Designing a helical minibinder against a DUF4249 family protein

The site on this DUF4249 family protein poses a problem of mixed chemistry. It is built mostly from loops and short stretches of strand, where exposed hydrophobic side chains lie among arginines and carboxylates. A binder has to cover the nonpolar parts while leaving the neighboring charges either paired or in water.

The target sequence is: MKILWTTTLSTLLLILLTGCDSTYEHVFIVENGLSEPITVEYMTLEIPSDSLYVRTIGAHQKDTIARKNAVRGRNEDAPDTYASFDEMTYFPLFRVRNMAGDTSTAPFRERTEWTYTLIEQDLGQYDLFVDTTDFR

The starting binder, 80 residues forming two helices, is: SPLLRQLRHLQLRRQLVRLAQRQFERERQHRFQEEREQRRRNQQQGQTQEEREEEELEFAREMIEINREMNEVIEQIERA

This is the structural model for those sequences.
């Protein structure tokens, strides 16, 4: 009985001390390379879902359009989560309009349209650059 | 278990919707490039922006619903 109690307490303490998870953040930034404002319309998988977000980004400005927190193993870098999917699955809807009201047909949901940068161990950044070639 | 079977069906459904959406997006982009070249030669029109945006919304809504259902099944599996 004493051995069982001490082994149980030691096992519980080791579990608490090792900690199996750590938090990290992904930030998603859109930079407007046009000389006029753009409007970014998007949905995310964040809870609550169903919200349509709308952001206006001024000429040659950038804005953080979304942030996502997640959990990963301790002492691991914030991962490029979307590389294995070849798409930005966090955004079931993502579109960009110019000032004329034209919606770009560029494939902004493809992972290759974004640049991933590890800013800190617990902070990864996705950057999308929008320019005139994204409109007809 | 029935919950695991349900999760596998939802994962398959999600993958099929994702593939359909990617195919739709690729065909739209390919058609847009073809229309641009044709416009230089003979000036033609493509699918309306409104029709394209409606299809995008339909895909997004379906993906959100699948994700919600999957989270509910995962919670049930974790409680079992």
């Amino acid at each position: 009985m004493k051995i069982l109690w001490t082994t149980t307490l030691s096992t519980l303490l080791l579990i608490l001390l090792t900690g199996c998870d750590s938090t990290y953040e992904h930030v998603f930034i859109v930079e407007n390379g046009l000389s006029e404002p753009i409007t970014v319309e998007y949905m995310t998988l964040e809870i609550p879902s169903d919200s349509l977000y709308v952001r206006t980004i001024g000429a040659h400005q950038k804005d953080t359009i979304a942030r996502k927190n997640a959990v990963r193993g301790r002492n691991e870098d914030a991962p490029d989560t979307y590389a294995s999917f070849d798409e930005m699955t966090y955004f079931p809807l993502f579109r960009v309009r110019n000032m004329a009201g034209d919606t770009s047909t560029a494939p902004f949901r493809e992972r290759t349209e974004w640049t991933y940068t590890l800013i800190e161990q617990d902070l990864g950044q996705y950057d999308l650059f929008v320019d005139t070639t994204d409109f007809r | 278990s029935p919950l695991l079977r349900q999760l596998r069906h939802l994962q398959l459904r999600r993958q099929l919707v994702r593939l359909a959406q990617r195919q739709f997006e690729r065909e739209r982009q390919h058609r847009f490039q073809e229309e641009r070249e044709q416009r230089r030669r003979n000036q033609q029109q493509g699918q309306t922006q409104e029709e394209r945006e409606e299809e995008e919304l339909e895909f997004a809504r379906e993906m959100i619903e699948i994700n919600r259902e999957m989270n509910e099944v995962i919670e049930q599996i974790e409680r079992a």

All structures and binding outcomes here come from computational prediction, not from measurement. Each step mutates the parent sequence, meaning the best design so far, and is judged against it.

Step 1. A60P replaces a helix 2 alanine that rests against the target's P92 and L93. Predicted affinity decreases, and the variant has no reliable modelled pose. Proline lacks the amide hydrogen that a helix needs and probably distorts the backbone just where it meets the target.

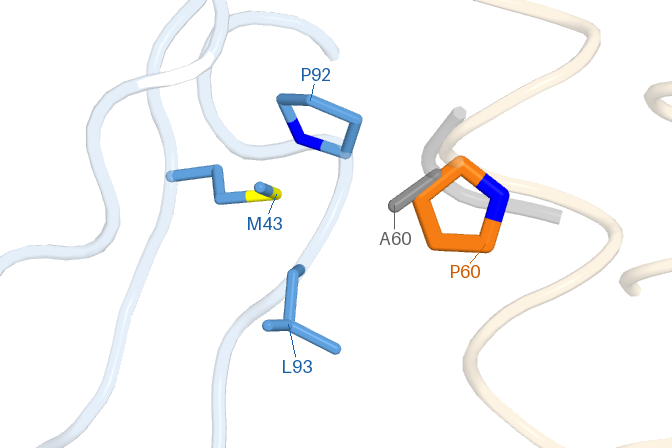
A60P laid onto the parent's pose near target M43, P92 and L93, with the old side chain in gray, the new one in orange and target residues in blue. Only one of the repeated predictions is pictured each time, with dashes for its possible hydrogen bonds; the text follows the consensus of the predictions, so the two can differ.

Step 2. R52L, A60F and N67F all change helix 2. R52 hydrogen-bonds to the backbone of the target's T103 and touches T105, A60 sits on P92 and L93, and N67 lies against L45. The variant is predicted to bind worse and cannot be placed with confidence. A phenyl ring may be too large for the alanine's space, though any of the three mutations could be responsible.

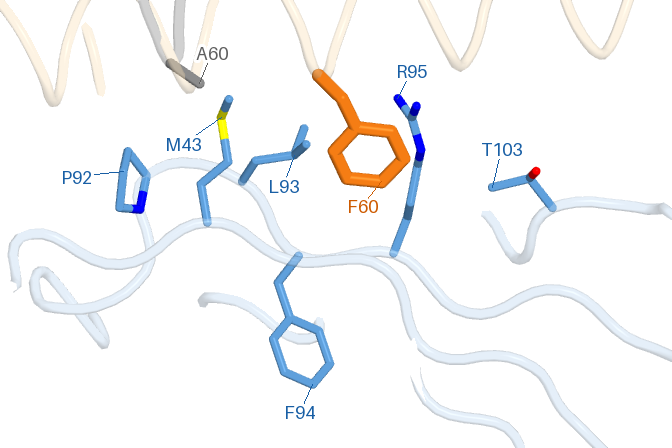
A60F overlaid on the parent's pose, with target M43, P92, L93, F94, R95 and T103.

Step 3. E25K reverses a charge that pairs with the target's R109, while M63I alters a residue that only grazes P92. The predicted effect is negative, with no dependable binding geometry. Lysine facing arginine would turn attraction into repulsion, which is a plausible cause but cannot be separated from M63I.

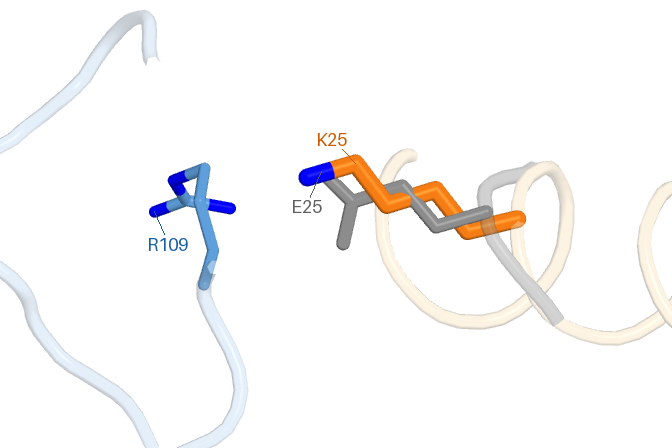
E25K on the parent's pose, beside target R109.

Step 4. R26K is combined with E56H and L57A. R26 has no lasting contact, E56 forms a salt bridge with the target's R95, and L57 leans on L93. Together they are expected to reduce affinity, and the complex becomes uncertain. Giving up an ion pair and the adjacent hydrophobic cover at once may loosen the middle of helix 2.

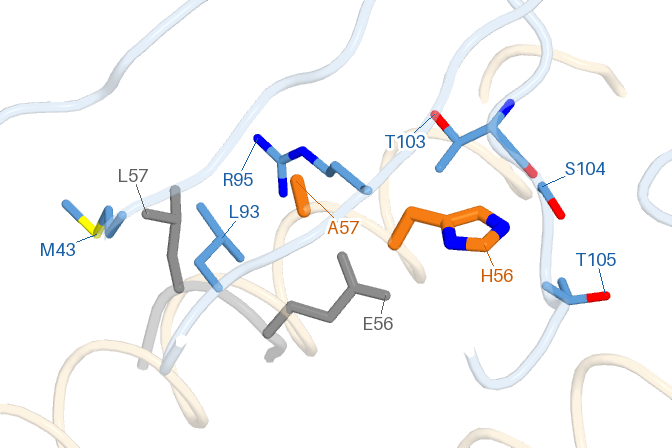
E56H and L57A superimposed on the parent's pose, with target M43, L93, R95 and T103 to T105.

Step 5. I64Q puts an amide in place of the isoleucine that packs against the target's M43 and P92. Predicted affinity decreases, and no convincing pose emerges. Since this mutation stands alone, it suggests that the patch needs a nonpolar partner: methionine and proline side chains offer little to repay glutamine for shedding its water.

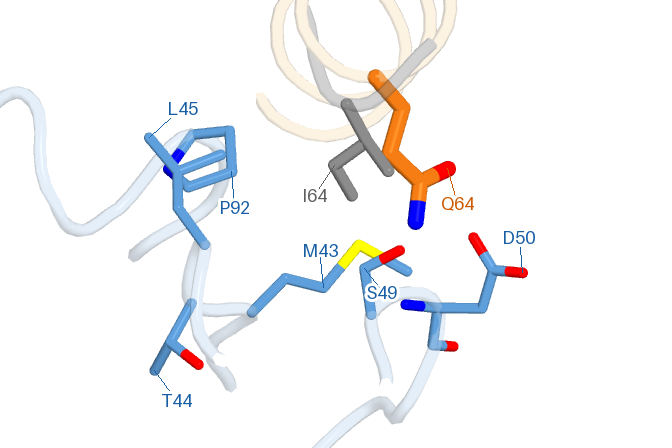
I64Q on the parent's pose, among target M43, T44, L45, S49, D50 and P92.

Step 6. Q29A and E56S shorten the side chains that reach the target's P107 and R95, respectively. The design is predicted to bind worse, and its placement is unresolved. Lost packing, the lost salt bridge and serine's modest helix propensity could each contribute.

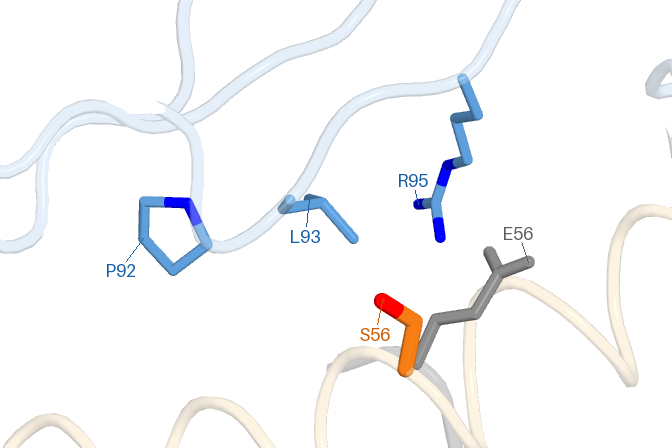
E56S laid onto the parent's pose, near target P92, L93 and R95.

Step 7. E53L is paired with L57A. E53 lies along the target's R95, forms a salt bridge with R97 and hydrogen-bonds to T103, while L57 covers L93. The predicted effect is negative, leaving no trustworthy model of the complex. Leucine could still pack against an arginine's stem but cannot supply the polar interactions, and trimming L57 may add to the cost.

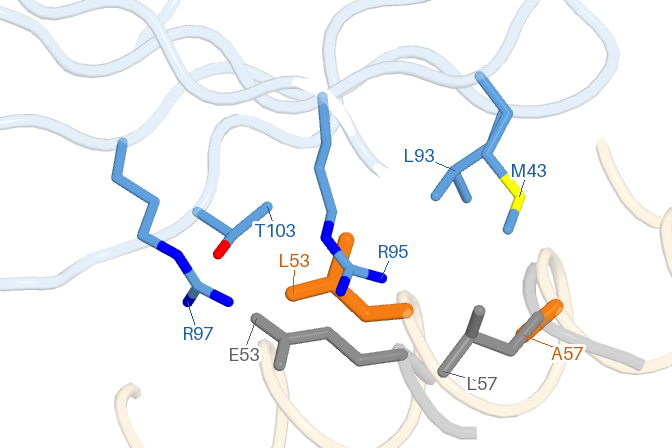
E53L and L57A on the parent's pose, with target M43, L93, R95, R97 and T103.

Step 8. E27L and Q47E change residues without a persistent target contact, and R52Q replaces the arginine that meets the T103 backbone and T105. Predicted affinity increases, and this becomes the parent sequence. None of the new side chains engages the target steadily. Elsewhere, binder E56 gains packing on L93 and I64 on S49, while Q49 loses several contacts around D102 and T103. Helix 2 may be settling slightly differently, but the contacts do not single out a cause.

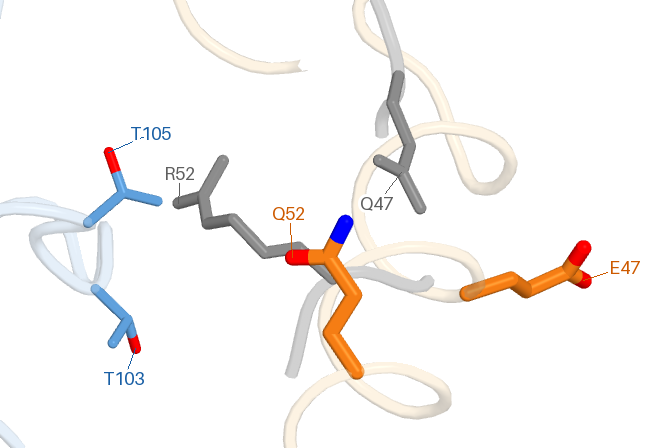
R52Q and Q47E, shown with target T103 and T105.

Step 9. R18L, Q49H and A60I are made together. R18 packs on the target's F85 and pairs with E87, Q49 hydrogen-bonds to T103, and A60 faces P92 and L93. The variant is predicted to bind much worse, with no secure pose. Crowding at position 60 is again a suspect, although the changes to the two polar residues may matter as much.

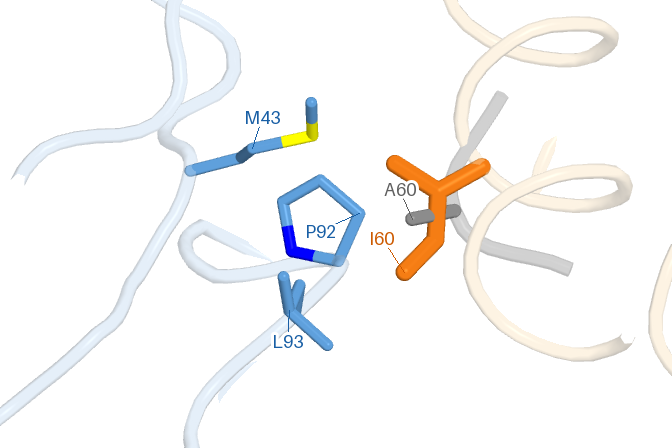
A60I beside target M43, P92 and L93.

Step 10. Q21Y replaces a helix 1 glutamine that hydrogen-bonds to the target's R109 and to the backbone of P92. It is expected to reduce affinity, and the binder's position is no longer well defined. The long, rigid tyrosine probably cannot reproduce the amide's bonding geometry in this pose.

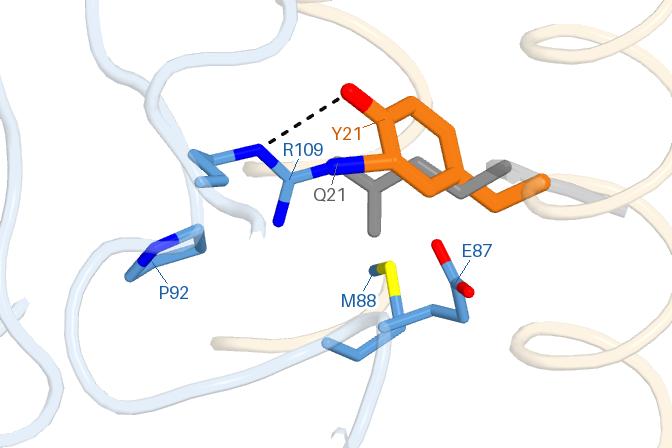
Q21Y with target E87, M88, P92 and R109.

Step 11. F32L removes a ring that lies against the target's T105 and R136. It comes with R68Q, at a residue that initially paired with D50 but has no steady partner in this parent. Predicted affinity decreases, and the docking is uncertain. Leucine may be a poor substitute for a flat aromatic face against threonine and arginine, though R68Q cannot be excluded.

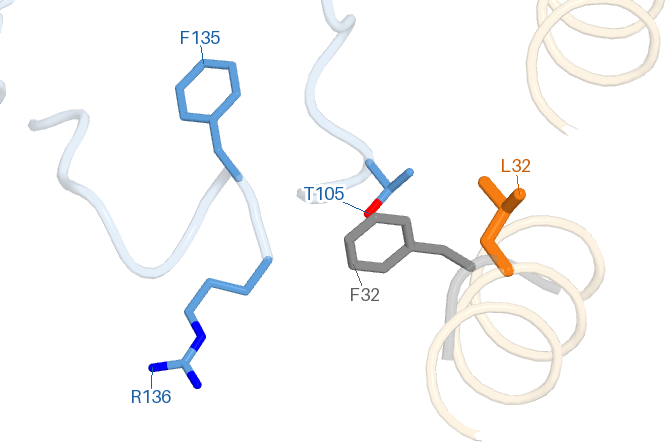
F32L near target T105, F135 and R136.

Step 12. E56M changes only the glutamate that now packs on the target's L93 as well as pairing with R95. The predicted effect is strongly negative, with no credible pose. Methionine keeps the length but drops the charge, so in this parent, extra hydrophobicity apparently does not make up for the salt bridge.

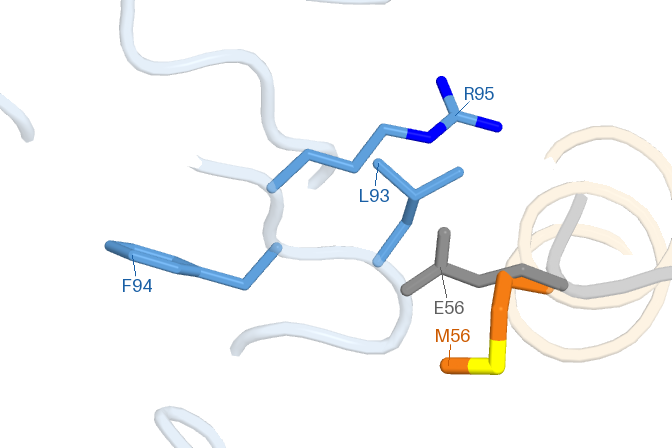
E56M overlaid on the parent's pose, with target L93, F94 and R95.

Step 13. L4V and E78D alter residues with no regular target contact, and E53Q neutralizes the glutamate that engages R95, R97 and T103. Predicted affinity decreases sharply, and the complex cannot be modelled reliably. Glutamine is nearly the same shape as glutamate, which points to the charge facing R97. However, valine and aspartate are also poorer helix formers than the residues they replace.

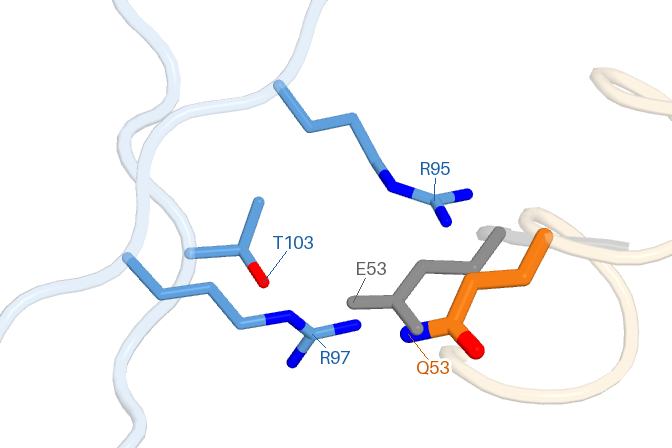
E53Q with target R95, R97 and T103.

Step 14. E55R reverses the charge of a helix 2 residue that has no sustained contact with the target. The variant is predicted to bind much better and becomes the parent sequence. R55 finds no steady partner either, but the pose shifts. On helix 1, R18 trades the target's E87 for D21, E25 gains a hydrogen bond to T89, R28 packs on L45, and Q21 releases P92 and R109. The effect seems indirect, perhaps through the binder's charge distribution, and the contacts do not explain how it arises.

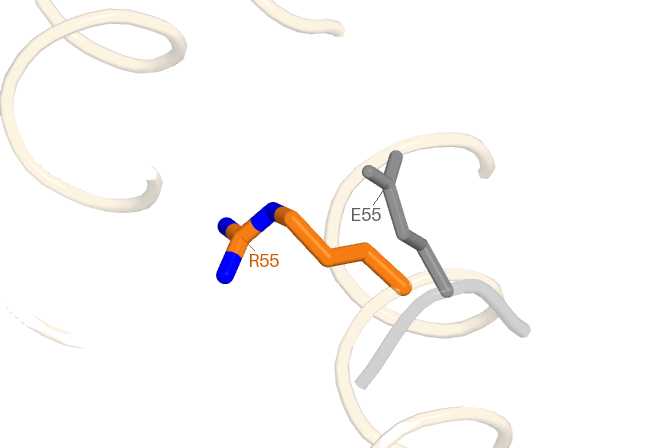
E55R, with no target residue close enough to be drawn.

Step 15. R39F replaces an arginine that now pairs with the target's E87 but also lies close to the like-charged R109, and E56A removes the salt bridge to R95. The combination is expected to enhance affinity and is carried forward. F39 makes no stable contact, and A56 only brushes L93 and R95. Binder R14 gains a salt bridge to D21, R28 packs on T89, and Q29 bonds to the D86 backbone, while E35 loses R109, R36 loses D86 and Q49 loses G101. Relieving repulsion near R109 may help helix 1 settle. Unlike the earlier replacements of E56, this one is tolerated, possibly because of the shifted pose, alanine's small size or compensation by R39F.

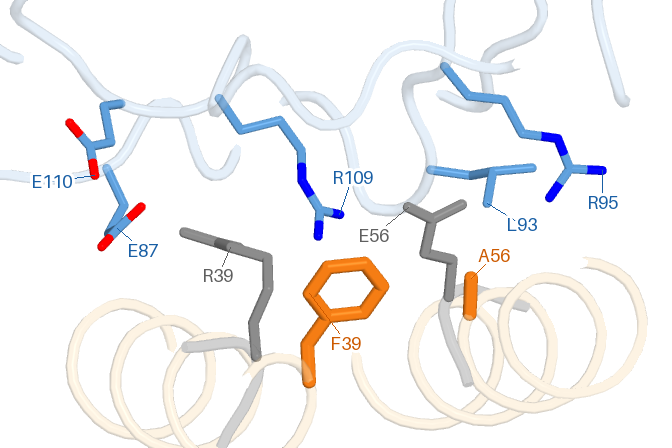
R39F and E56A, with target E87, L93, R95, R109 and E110.

Step 16. A60V adds two methyl groups to the alanine that still rests on the target's P92. Predicted affinity decreases steeply, and no clear pose remains. The helix probably approaches too closely to admit a branched side chain, and valine also favors helices less than alanine does. A tight fit would be consistent with the proline, phenylalanine and isoleucine variants too.

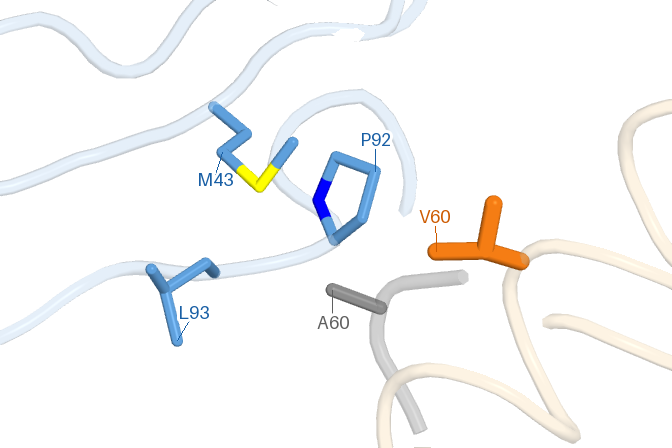
A60V laid onto the parent's pose, near target M43, P92 and L93.

Step 17. R14H replaces the arginine paired with the target's D21, and Q43L changes a residue at the fringe of T105. Predicted affinity is essentially unchanged, so the parent sequence is kept. Neither new residue holds a contact, but binder F39 now packs on T105 and Q49 bonds to the backbones of G101 and T103. Either the D21 salt bridge contributes little or these gains offset its loss.

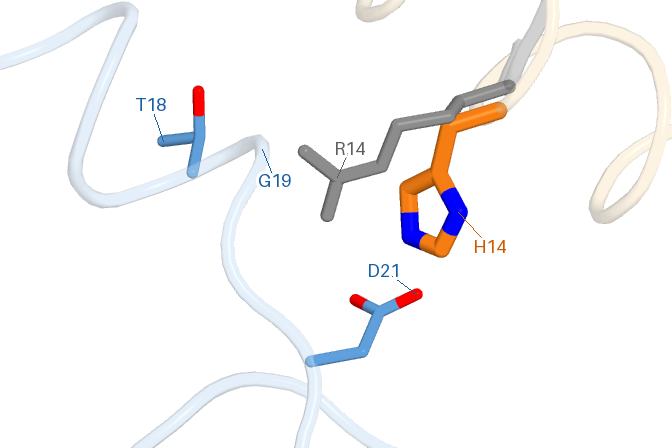
R14H with target T18, G19 and D21.

Step 18. L7F, E25F and Q33R all lie on helix 1. L7 has no consistent contact, E25 packs on the target's F85 and hydrogen-bonds to T89, and Q33 hydrogen-bonds to D86. The predicted effect is negative, and the mutations are dropped. F7 reaches I15 and L16, F25 packs on Y82 and F85, and R33 forms a salt bridge with D86. However, the hydrogen bonds from position 25 to T89 and from Q29 to the D86 backbone disappear. This loop may value well-placed hydrogen bonds above added aromatic surface, though no mutation is isolated.

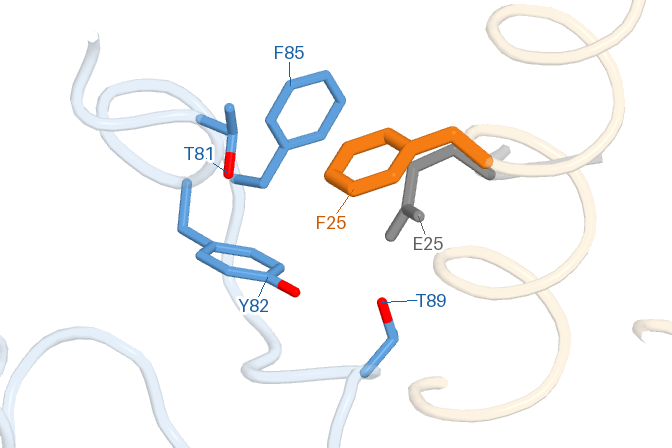
E25F among target T81, Y82, F85 and T89.

The best design is the one from step 15, carrying E27L, R39F, Q47E, R52Q, E55R and E56A. It has a confidently modelled interface and is predicted to bind much better than the start, although none of these six residues makes a firm contact itself.

Its sequence is: SPLLRQLRHLQLRRQLVRLAQRQFERLRQHRFQEEREQFRRNQQQGETQEEQEERALEFAREMIEINREMNEVIEQIERA

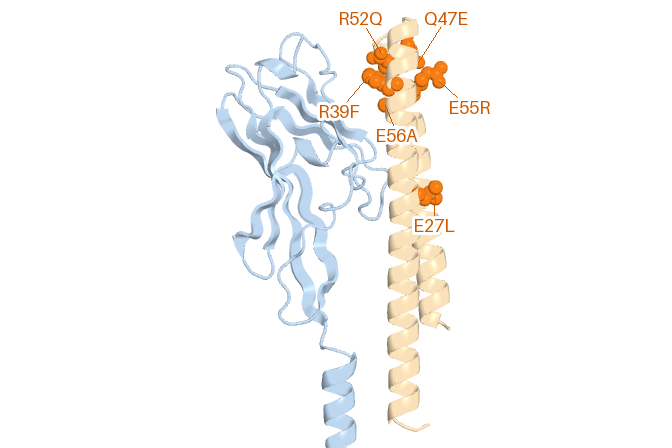
The whole final complex, with the target in pale blue, the binder in pale orange and the side chains that differ from the start as orange spheres.

On helix 2, the predictions favor a close nonpolar fit flanked by polar contacts. Alanine at 60 sits against the target's P92, beside M63, and isoleucine at 64 covers M43 and P92. On one side, N67 packs on L45 and bonds to its backbone. On the other, glutamate at 53 meets R95, R97 and T103, with Q49 also bonding to T103.

On helix 1, they favor hydrogen-bonding side chains along the target's F85 to T89 loop: E25 to T89, Q29 to the D86 and E87 backbone, and Q33 to D86. R28 packs on T89, the F32 ring lies across E87, T89 and R109, and R36 pairs with E87 and E110. The bridge from R14 to D21 appears more negotiable.

The predictions argue most clearly against proline or a larger side chain at 60 and a polar residue at 64. With less certainty, they disfavor neutralizing E53 or placing a positive charge beside the target's R109. The preferences seen at 21 and 56 may depend on the pose, so they need rechecking whenever the binder shifts. Positions outside the interface also deserve attention, since a charge reversal at one of them, E55R, gives a large predicted gain.